The target is a MerR family transcriptional regulator from Pseudomonadota, possibly just one of its domains.

Target sequence: MSHEIDAILLEDTKLNLDELARSCQINREWIIERVRWGLLLDEDLITNDPAAWLFDSRSFMRVKRIIAIERDFEGNPELAGLVADLLEEVEVLRARLKASELNED

Starting minibinder sequence: SEAAAQAARNRKRNRKDRALYGYAVGLINEILDLLDQLDDYLKKNKDKMDPDAAEELAEFIKEDRARAKRKRKIVDDWMEEVEAQEAEEKAAEQ

The predicted pose of the binder on its target:
């Protein structure tokens, strides 16, 4: 049941650059820089024309996380990307462990 | 002065870099702790699990530990660069 909902959310919306920037209340250049640094899109999806880029719901959530980390720490943007990865991984592991413990009952 | 303003900006950035390092290390340690808990689950339940699922979980734990340790090295190497840059900045202020 929850996997169906997650799959639908992951597939429902593709945003272009302008839509993503507006939704996250951040300027286009911020997004372009981080895409080119490899923080937001898989390398095989990065084209020379930013107008062709498409972002899914995972990308939207990732942008929100990176904005918060950079605002709080003003650190290296590449490390902010790694921290966003770590936060996502913690959430996945917590959910997996919780699902496992419920099955033990 | 301009030199004093730059030195203040450098110190503020260095403090925030150190805070980010501590946060990242904390997350890595939490990941490793969660993987330990999953490993405990596997040990308690593998005789009751589908053998292929147990093998998949064991391999996932092994690979994810390795990835977490590689990320720890990346973060540690980055912190070493931060400390080296701080030392250069302090030397330049003399």
């Amino acid at each position: 049941m929850s996997h169906e909902i997650d799959a639908i959310l992951l597939e429902d919306t593709k945003l272009n650059l302008d839509e993503l920037a507006r939704s996250c209340q951040i300027n286009r250049e911020w997004i372009i820089e981080r895409v080119r640094w490899g923080l937001l899109l898989d390398e095989d999806l990065i084209t020379n024309d930013p107008a062709a880029w498409l972002f899914d719901s995972r990308s939207f959530m990732r942008v929100k996380r990176i904005i918060a980390i950079e605002r709080d720490f003003e650190g290296n943007p590449e490390l902010a990307g790694l921290v966003a990865d770590l936060l996502e991984e913690v959430e996945v592991l917590r959910a997996r462990l919780k699902a496992s413990e419920l099955n033990e009952d | 002065s301009e030199a004093a303003a730059q030195a203040a900006r450098n110190r503020k950035r260095n403090r925030k870099d150190r805070a980010l390092y501590g946060y990242a290390v904390g997350l890595i340690n939490e990941i490793l702790d969660l993987l330990d808990q999953l490993d405990d689950y596997l040990k308690k339940n593998k005789d009751k699990m589908d053998p292929d699922a147990a093998e998949e979980l064991a391999e996932f734990i092994k690979e994810d530990r390795a990835r977490a340790k590689r990320k720890r090295k990346i973060v540690d190497d980055w912190m070493e660069e931060v400390e080296a840059q701080e030392a250069e900045e302090k030397a330049a202020e003399q």

All structures and effects on binding described here are computed, and none has been tested experimentally.

What consequence is D64S/K71H predicted to have for binding, with the starting design as the reference? Essentially none. In the binder's second helix, Ser64 removes a negative charge near the target's Glu89. His71 gives up lysine's salt bridge to Glu89 and lies against the target's Leu82 and Leu86. Binder Arg67 takes over the bridge, which may offset the loss.

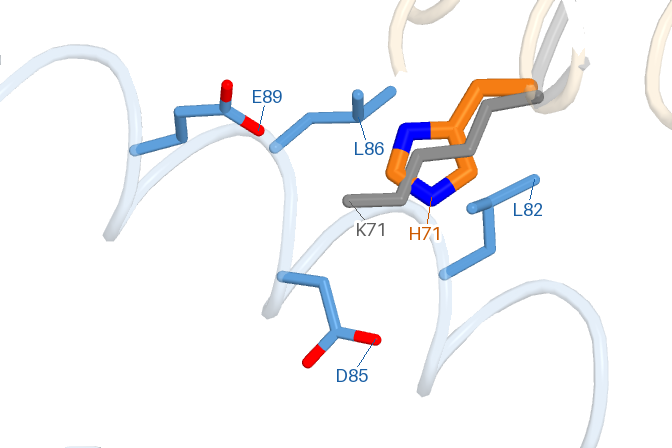
K71H near the target's Leu82, Leu86 and Glu89, with the old side chain gray, the new one orange and target residues blue. Dashes in these pictures mark polar contacts in a single prediction; the discussion ignores those that don't recur across predictions.

Is the Q37S/D64S variant predicted to bind more strongly? No, it appears comparable. Ser37, in the binder's first helix, still meets the target's Leu97 despite being shorter than glutamine. Ser64 again removes the like charge and Arg67 pairs with the target's Glu89, without evident benefit.

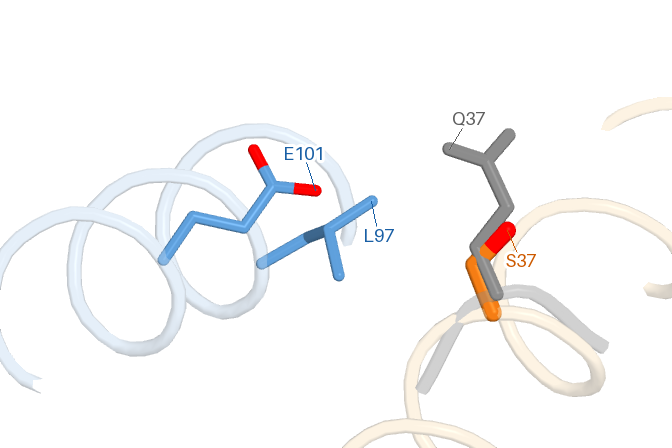
Q37S beside the target's Leu97 and Glu101.

Which word fits the predicted binding of Y41H/D64E, stronger or weaker? Neither; it is about equal. Late in the first helix, His41 keeps tyrosine's contacts with the target's Ser100 and Glu104 and adds a hydrogen bond to Glu104. Glu64, like aspartate, leaves a negative charge near the target's Glu89.

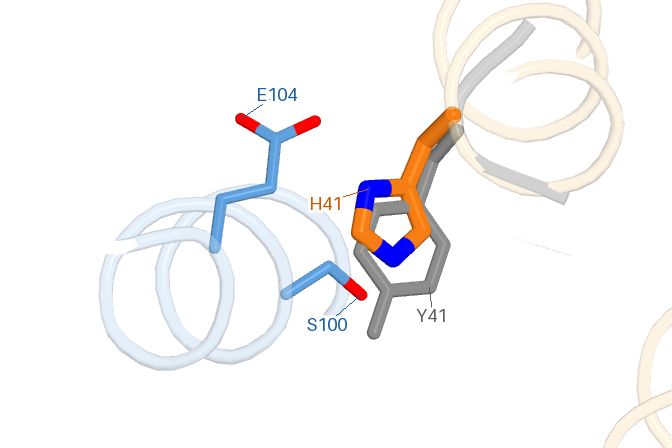
Y41H with the target's Ser100 and Glu104.

Relative to the reference, would D17A/L27E be expected to raise or lower binding? Most likely neither. Binder position 17, in the first helix, has no lasting target contact before or after. Further along, Glu27 rests on the target's Leu86 and Leu87 as leucine did, perhaps using the nonpolar stem of its side chain.

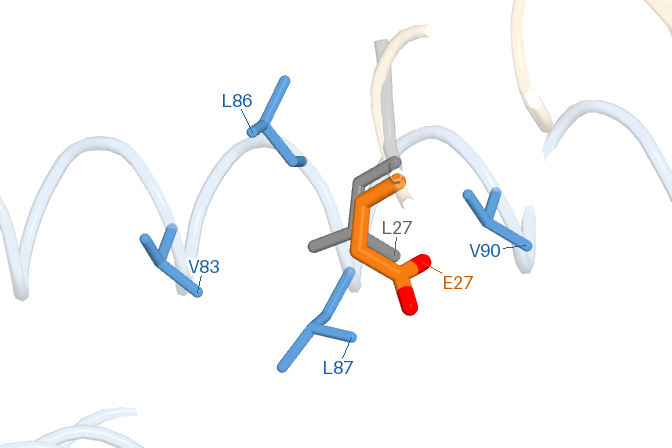
L27E facing the target's Leu86 and Leu87.

Is the interaction likely to be reinforced by D17N/L35F? No, it is likely left as is. Asn17 stays clear of the target. In the same helix, Phe35 meets the target's Leu93 just as leucine did, so the larger ring finds no new partner.

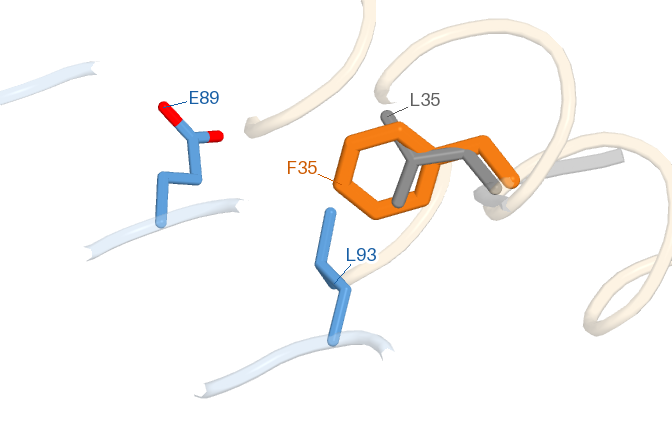
L35F near the target's Glu89 and Leu93.

Would A19S/K71E be considered an affinity-maturing change? No, predicted affinity stays flat. Ser19, in the first helix, preserves alanine's contact with the target's Phe73. Glu71 lies against the target's Leu82 and Leu86 but trades a salt bridge for a like charge near Glu89. Binder Arg67 again pairs with Glu89, possibly cushioning the reversal.

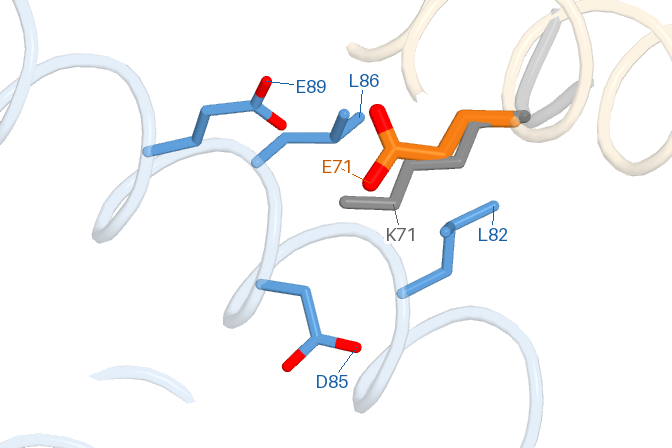
K71E among the target's Leu82, Asp85, Leu86 and Glu89.

What does D33S/D64G do to modeled binding? It leaves it about the same. Neither aspartate nor serine at first-helix position 33 engages the target. Gly64 sheds the charge and only grazes the target's Glu89, which pairs with binder Arg67. As with serine, relieving this repulsion seems insufficient.

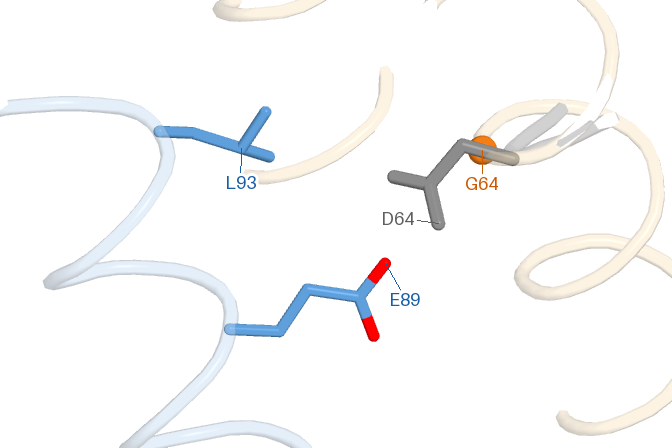
D64G near the target's Glu89 and Leu93.

Is the A24M/K71N variant predicted to bind more strongly? Yes, and it becomes the reference. In the first helix, Ala24 only brushed the target's Val83 and Leu86, whereas methionine's long, flexible side chain settles against both and against Leu82. Asn71 makes only faint contact with Leu82 and Leu86, and binder Arg67 inherits the bridge to Glu89. Better filling of this hydrophobic patch is a plausible explanation, though neither replacement is tried alone.

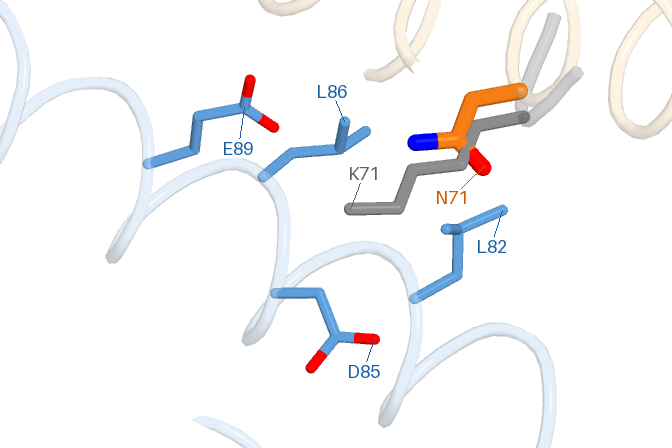
K71N near the target's Leu82, Leu86 and Glu89.

Is the expected binding of L20V/L34V stronger or weaker? Much weaker. Both first-helix leucines become shorter. Val20 keeps the target's Phe73 but no longer reaches Leu79, while Val34 keeps Leu93, loses Val90 and Arg94, and picks up Leu97. Binder Ala19 also loses Phe73. Valine probably leaves gaps in the hydrophobic packing and suits a helix less well, but either site could be responsible.

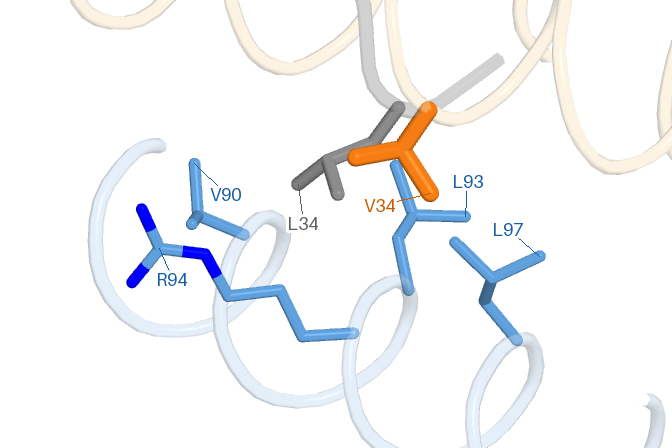
L34V with the target's Val90, Leu93, Arg94 and Leu97.

Would Y41W/E83K be expected to raise or lower binding relative to the reference? Neither, most likely. Trp41 retains tyrosine's packing and forms hydrogen bonds to the target's Glu104 and the backbone of Ser100, while binder Asn45 loses its hydrogen bond to Glu104. Binder position 83, in the second helix, stays away from the target with either charge.

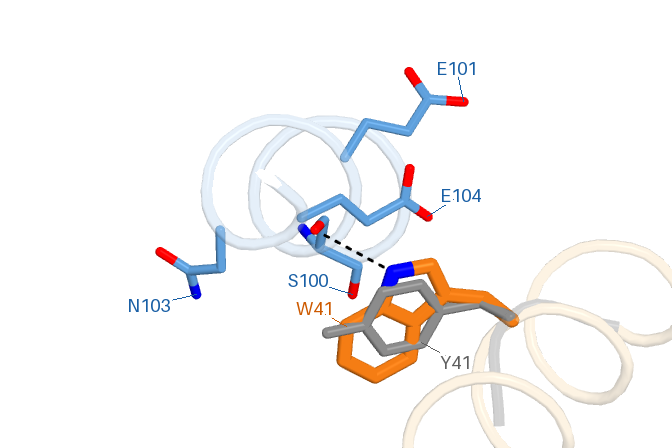
Y41W beside the target's Ser100 and Glu104.

Is Y41W/E88K likely to reinforce the interaction? No, it probably remains as it was. Trp41 makes the same hydrogen bonds, and binder position 88, late in the second helix, has no persistent target contact before or after. The salt bridge from binder Glu56 to the target's Arg96 disappears, perhaps cancelling a gain.

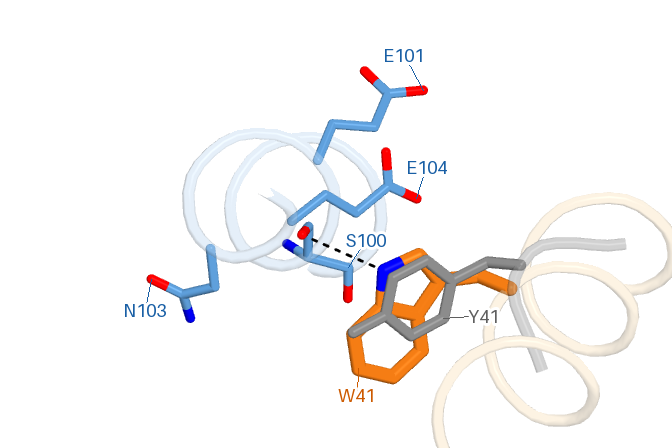
Y41W with the target's Ser100, Glu101, Asn103 and Glu104.

Would D17A/Y41W count as affinity maturation? Yes, predicted affinity rises, and this variant becomes the reference, carrying A24M/K71N with it. Trp41 again bonds to the target's Ser100 backbone and Glu104, binder Asn45 loses its bond, and binder Met24 now also reaches the target's Leu79. Ala17 remains outside the interface but may steady the helix, since alanine favors helices more than aspartate does. Each replacement has appeared in other pairings without a gain, so neither can take sole credit.

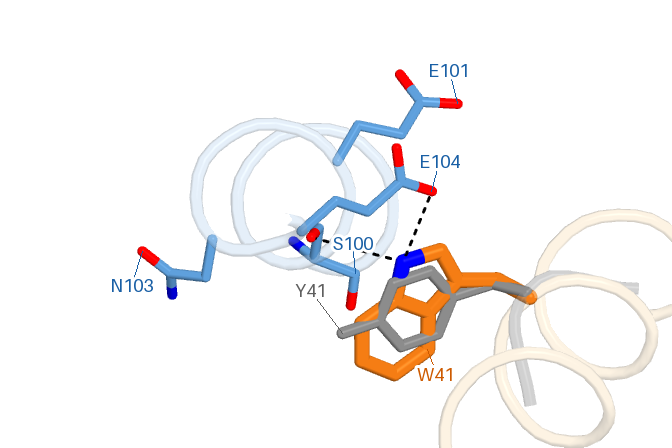
Y41W near the target's Ser100 and Glu104.

What consequence is K16F/Q37W predicted to have? Binding becomes far weaker. Early in the first helix, Phe16 touches the target's Asp72, Phe73 and Glu74 but cannot form lysine's salt bridge to Glu74. Trp37 keeps the target's Leu97 and adds Glu101, while binder Leu34 loses Val90. Aromatic rings beside acidic residues may be poor compensation for a lost charge pair.

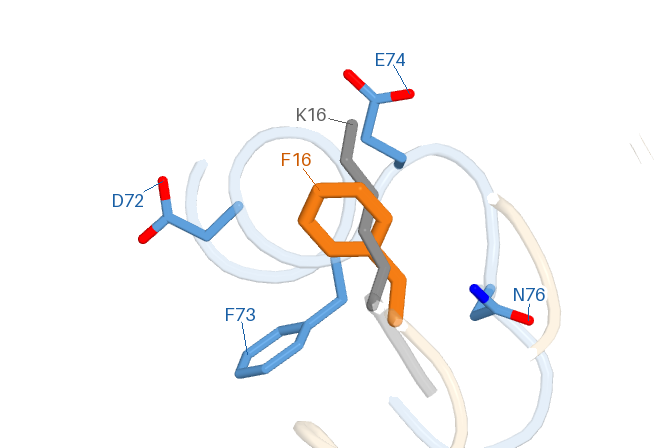
K16F beside the target's Asp72, Phe73 and Glu74.

Does the K16E/Q37I variant appear to bind more strongly? No, it is predicted to bind far more weakly. Glu16 loses lysine's packing and puts a like charge by the target's Glu74, although binder Lys12 now pairs with that residue. Ile37 keeps the target's Leu97, which binder Leu34 also reaches, but binder Met24 loses Leu82. Both variants lacking Lys16 fare badly, suggesting that it matters, though both also alter Gln37.

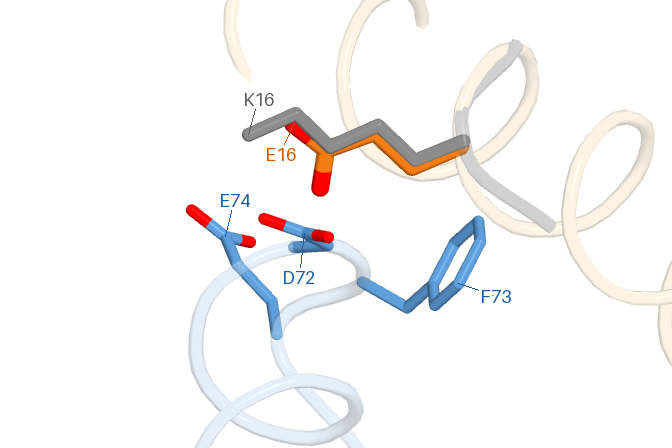
K16E near the target's Phe73 and Glu74.

Is F60W/N71H modeled as stronger or weaker? Neither; it is about level. In the second helix, Trp60 covers the target's Leu93 and Arg96 as phenylalanine did, and His71 sits closer than asparagine to Leu82 and Leu86. Binder Leu34 gains the target's Leu97, but Trp41 loses its bond to the Ser100 backbone and Asp64 its packing against Glu89. These shifts may balance out.

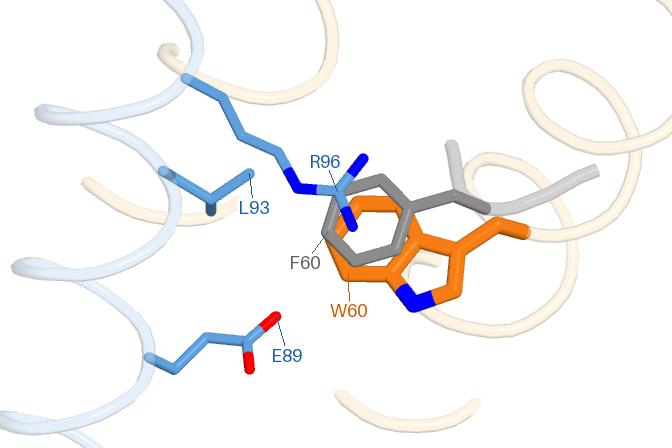
F60W with the target's Leu93 and Arg96.

Should L35V/L38G be expected to raise or lower binding? Probably neither. In the first helix, Val35 still meets the target's Leu93. Gly38 gives up leucine's contact with the target's Arg96 and scarcely reaches Leu97, and binder Trp41 loses its bond to the Ser100 backbone. The contacts do not explain why these losses are tolerated.

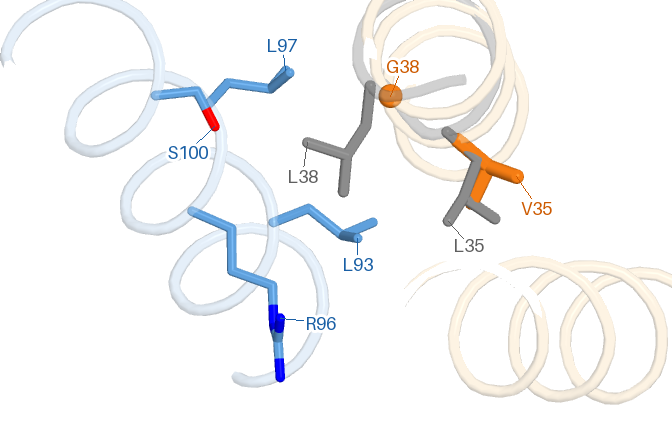
L38G and L35V opposite the target's Leu93, Arg96 and Leu97.

Is the interaction likely to be reinforced by L27Q/R67K? No, it is likely undermined. Gln27 still lies against the target's Leu86 and Leu87, and second-helix Lys67 keeps the bridge to Glu89. However, binder Met24 loses the target's Leu82, and binder Asp64 no longer packs against Glu89. Since glutamate was tolerated at position 27 in the starting design, polarity alone is a doubtful explanation; looser neighboring packing may contribute.

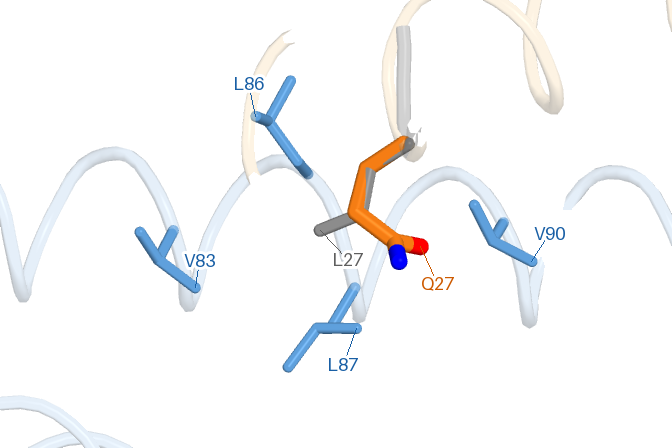
L27Q facing the target's Leu86 and Leu87.

The best design overall carries D17A/A24M/Y41W/K71N and is predicted to bind far better than the starting design, with a confidently modeled interface.

Final sequence: SEAAAQAARNRKRNRKARALYGYMVGLINEILDLLDQLDDWLKKNKDKMDPDAAEELAEFIKEDRARAKRNRKIVDDWMEEVEAQEAEEKAAEQ

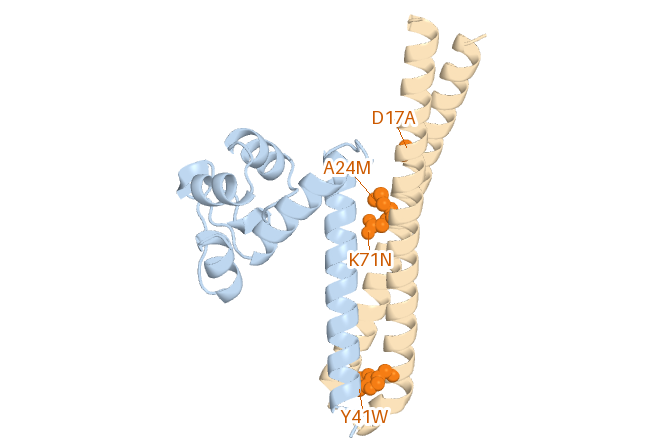
The final complex, with the target pale blue, the binder pale orange and side chains that differ from the start as orange spheres.

The predictions favor a binder that lays a nonpolar helical face along the target's Phe73, Leu79, Leu82, Val83, Leu86, Leu87, Val90, Leu93 and Leu97. Binder Leu20, Tyr23, Met24, Leu27, Ile28, Ile31 and Leu34 supply most of that face, backed by Phe60 and Trp78. Long hydrophobic side chains appear best at positions 20, 24 and 34, and tryptophan at 41 offers both packing and hydrogen bonds at the target's Ser100 and Glu104.

Around this face, the best model pairs opposite charges: binder Lys16 with the target's Glu74, Arg67 with Glu89, and Glu30 with Arg94. Binder positions 35, 38, 64 and 71 seem permissive. The predictions argue against shortening Leu20 and Leu34 together, making position 16 aromatic or acidic alongside a hydrophobic replacement at 37, and combining Gln27 with Lys67.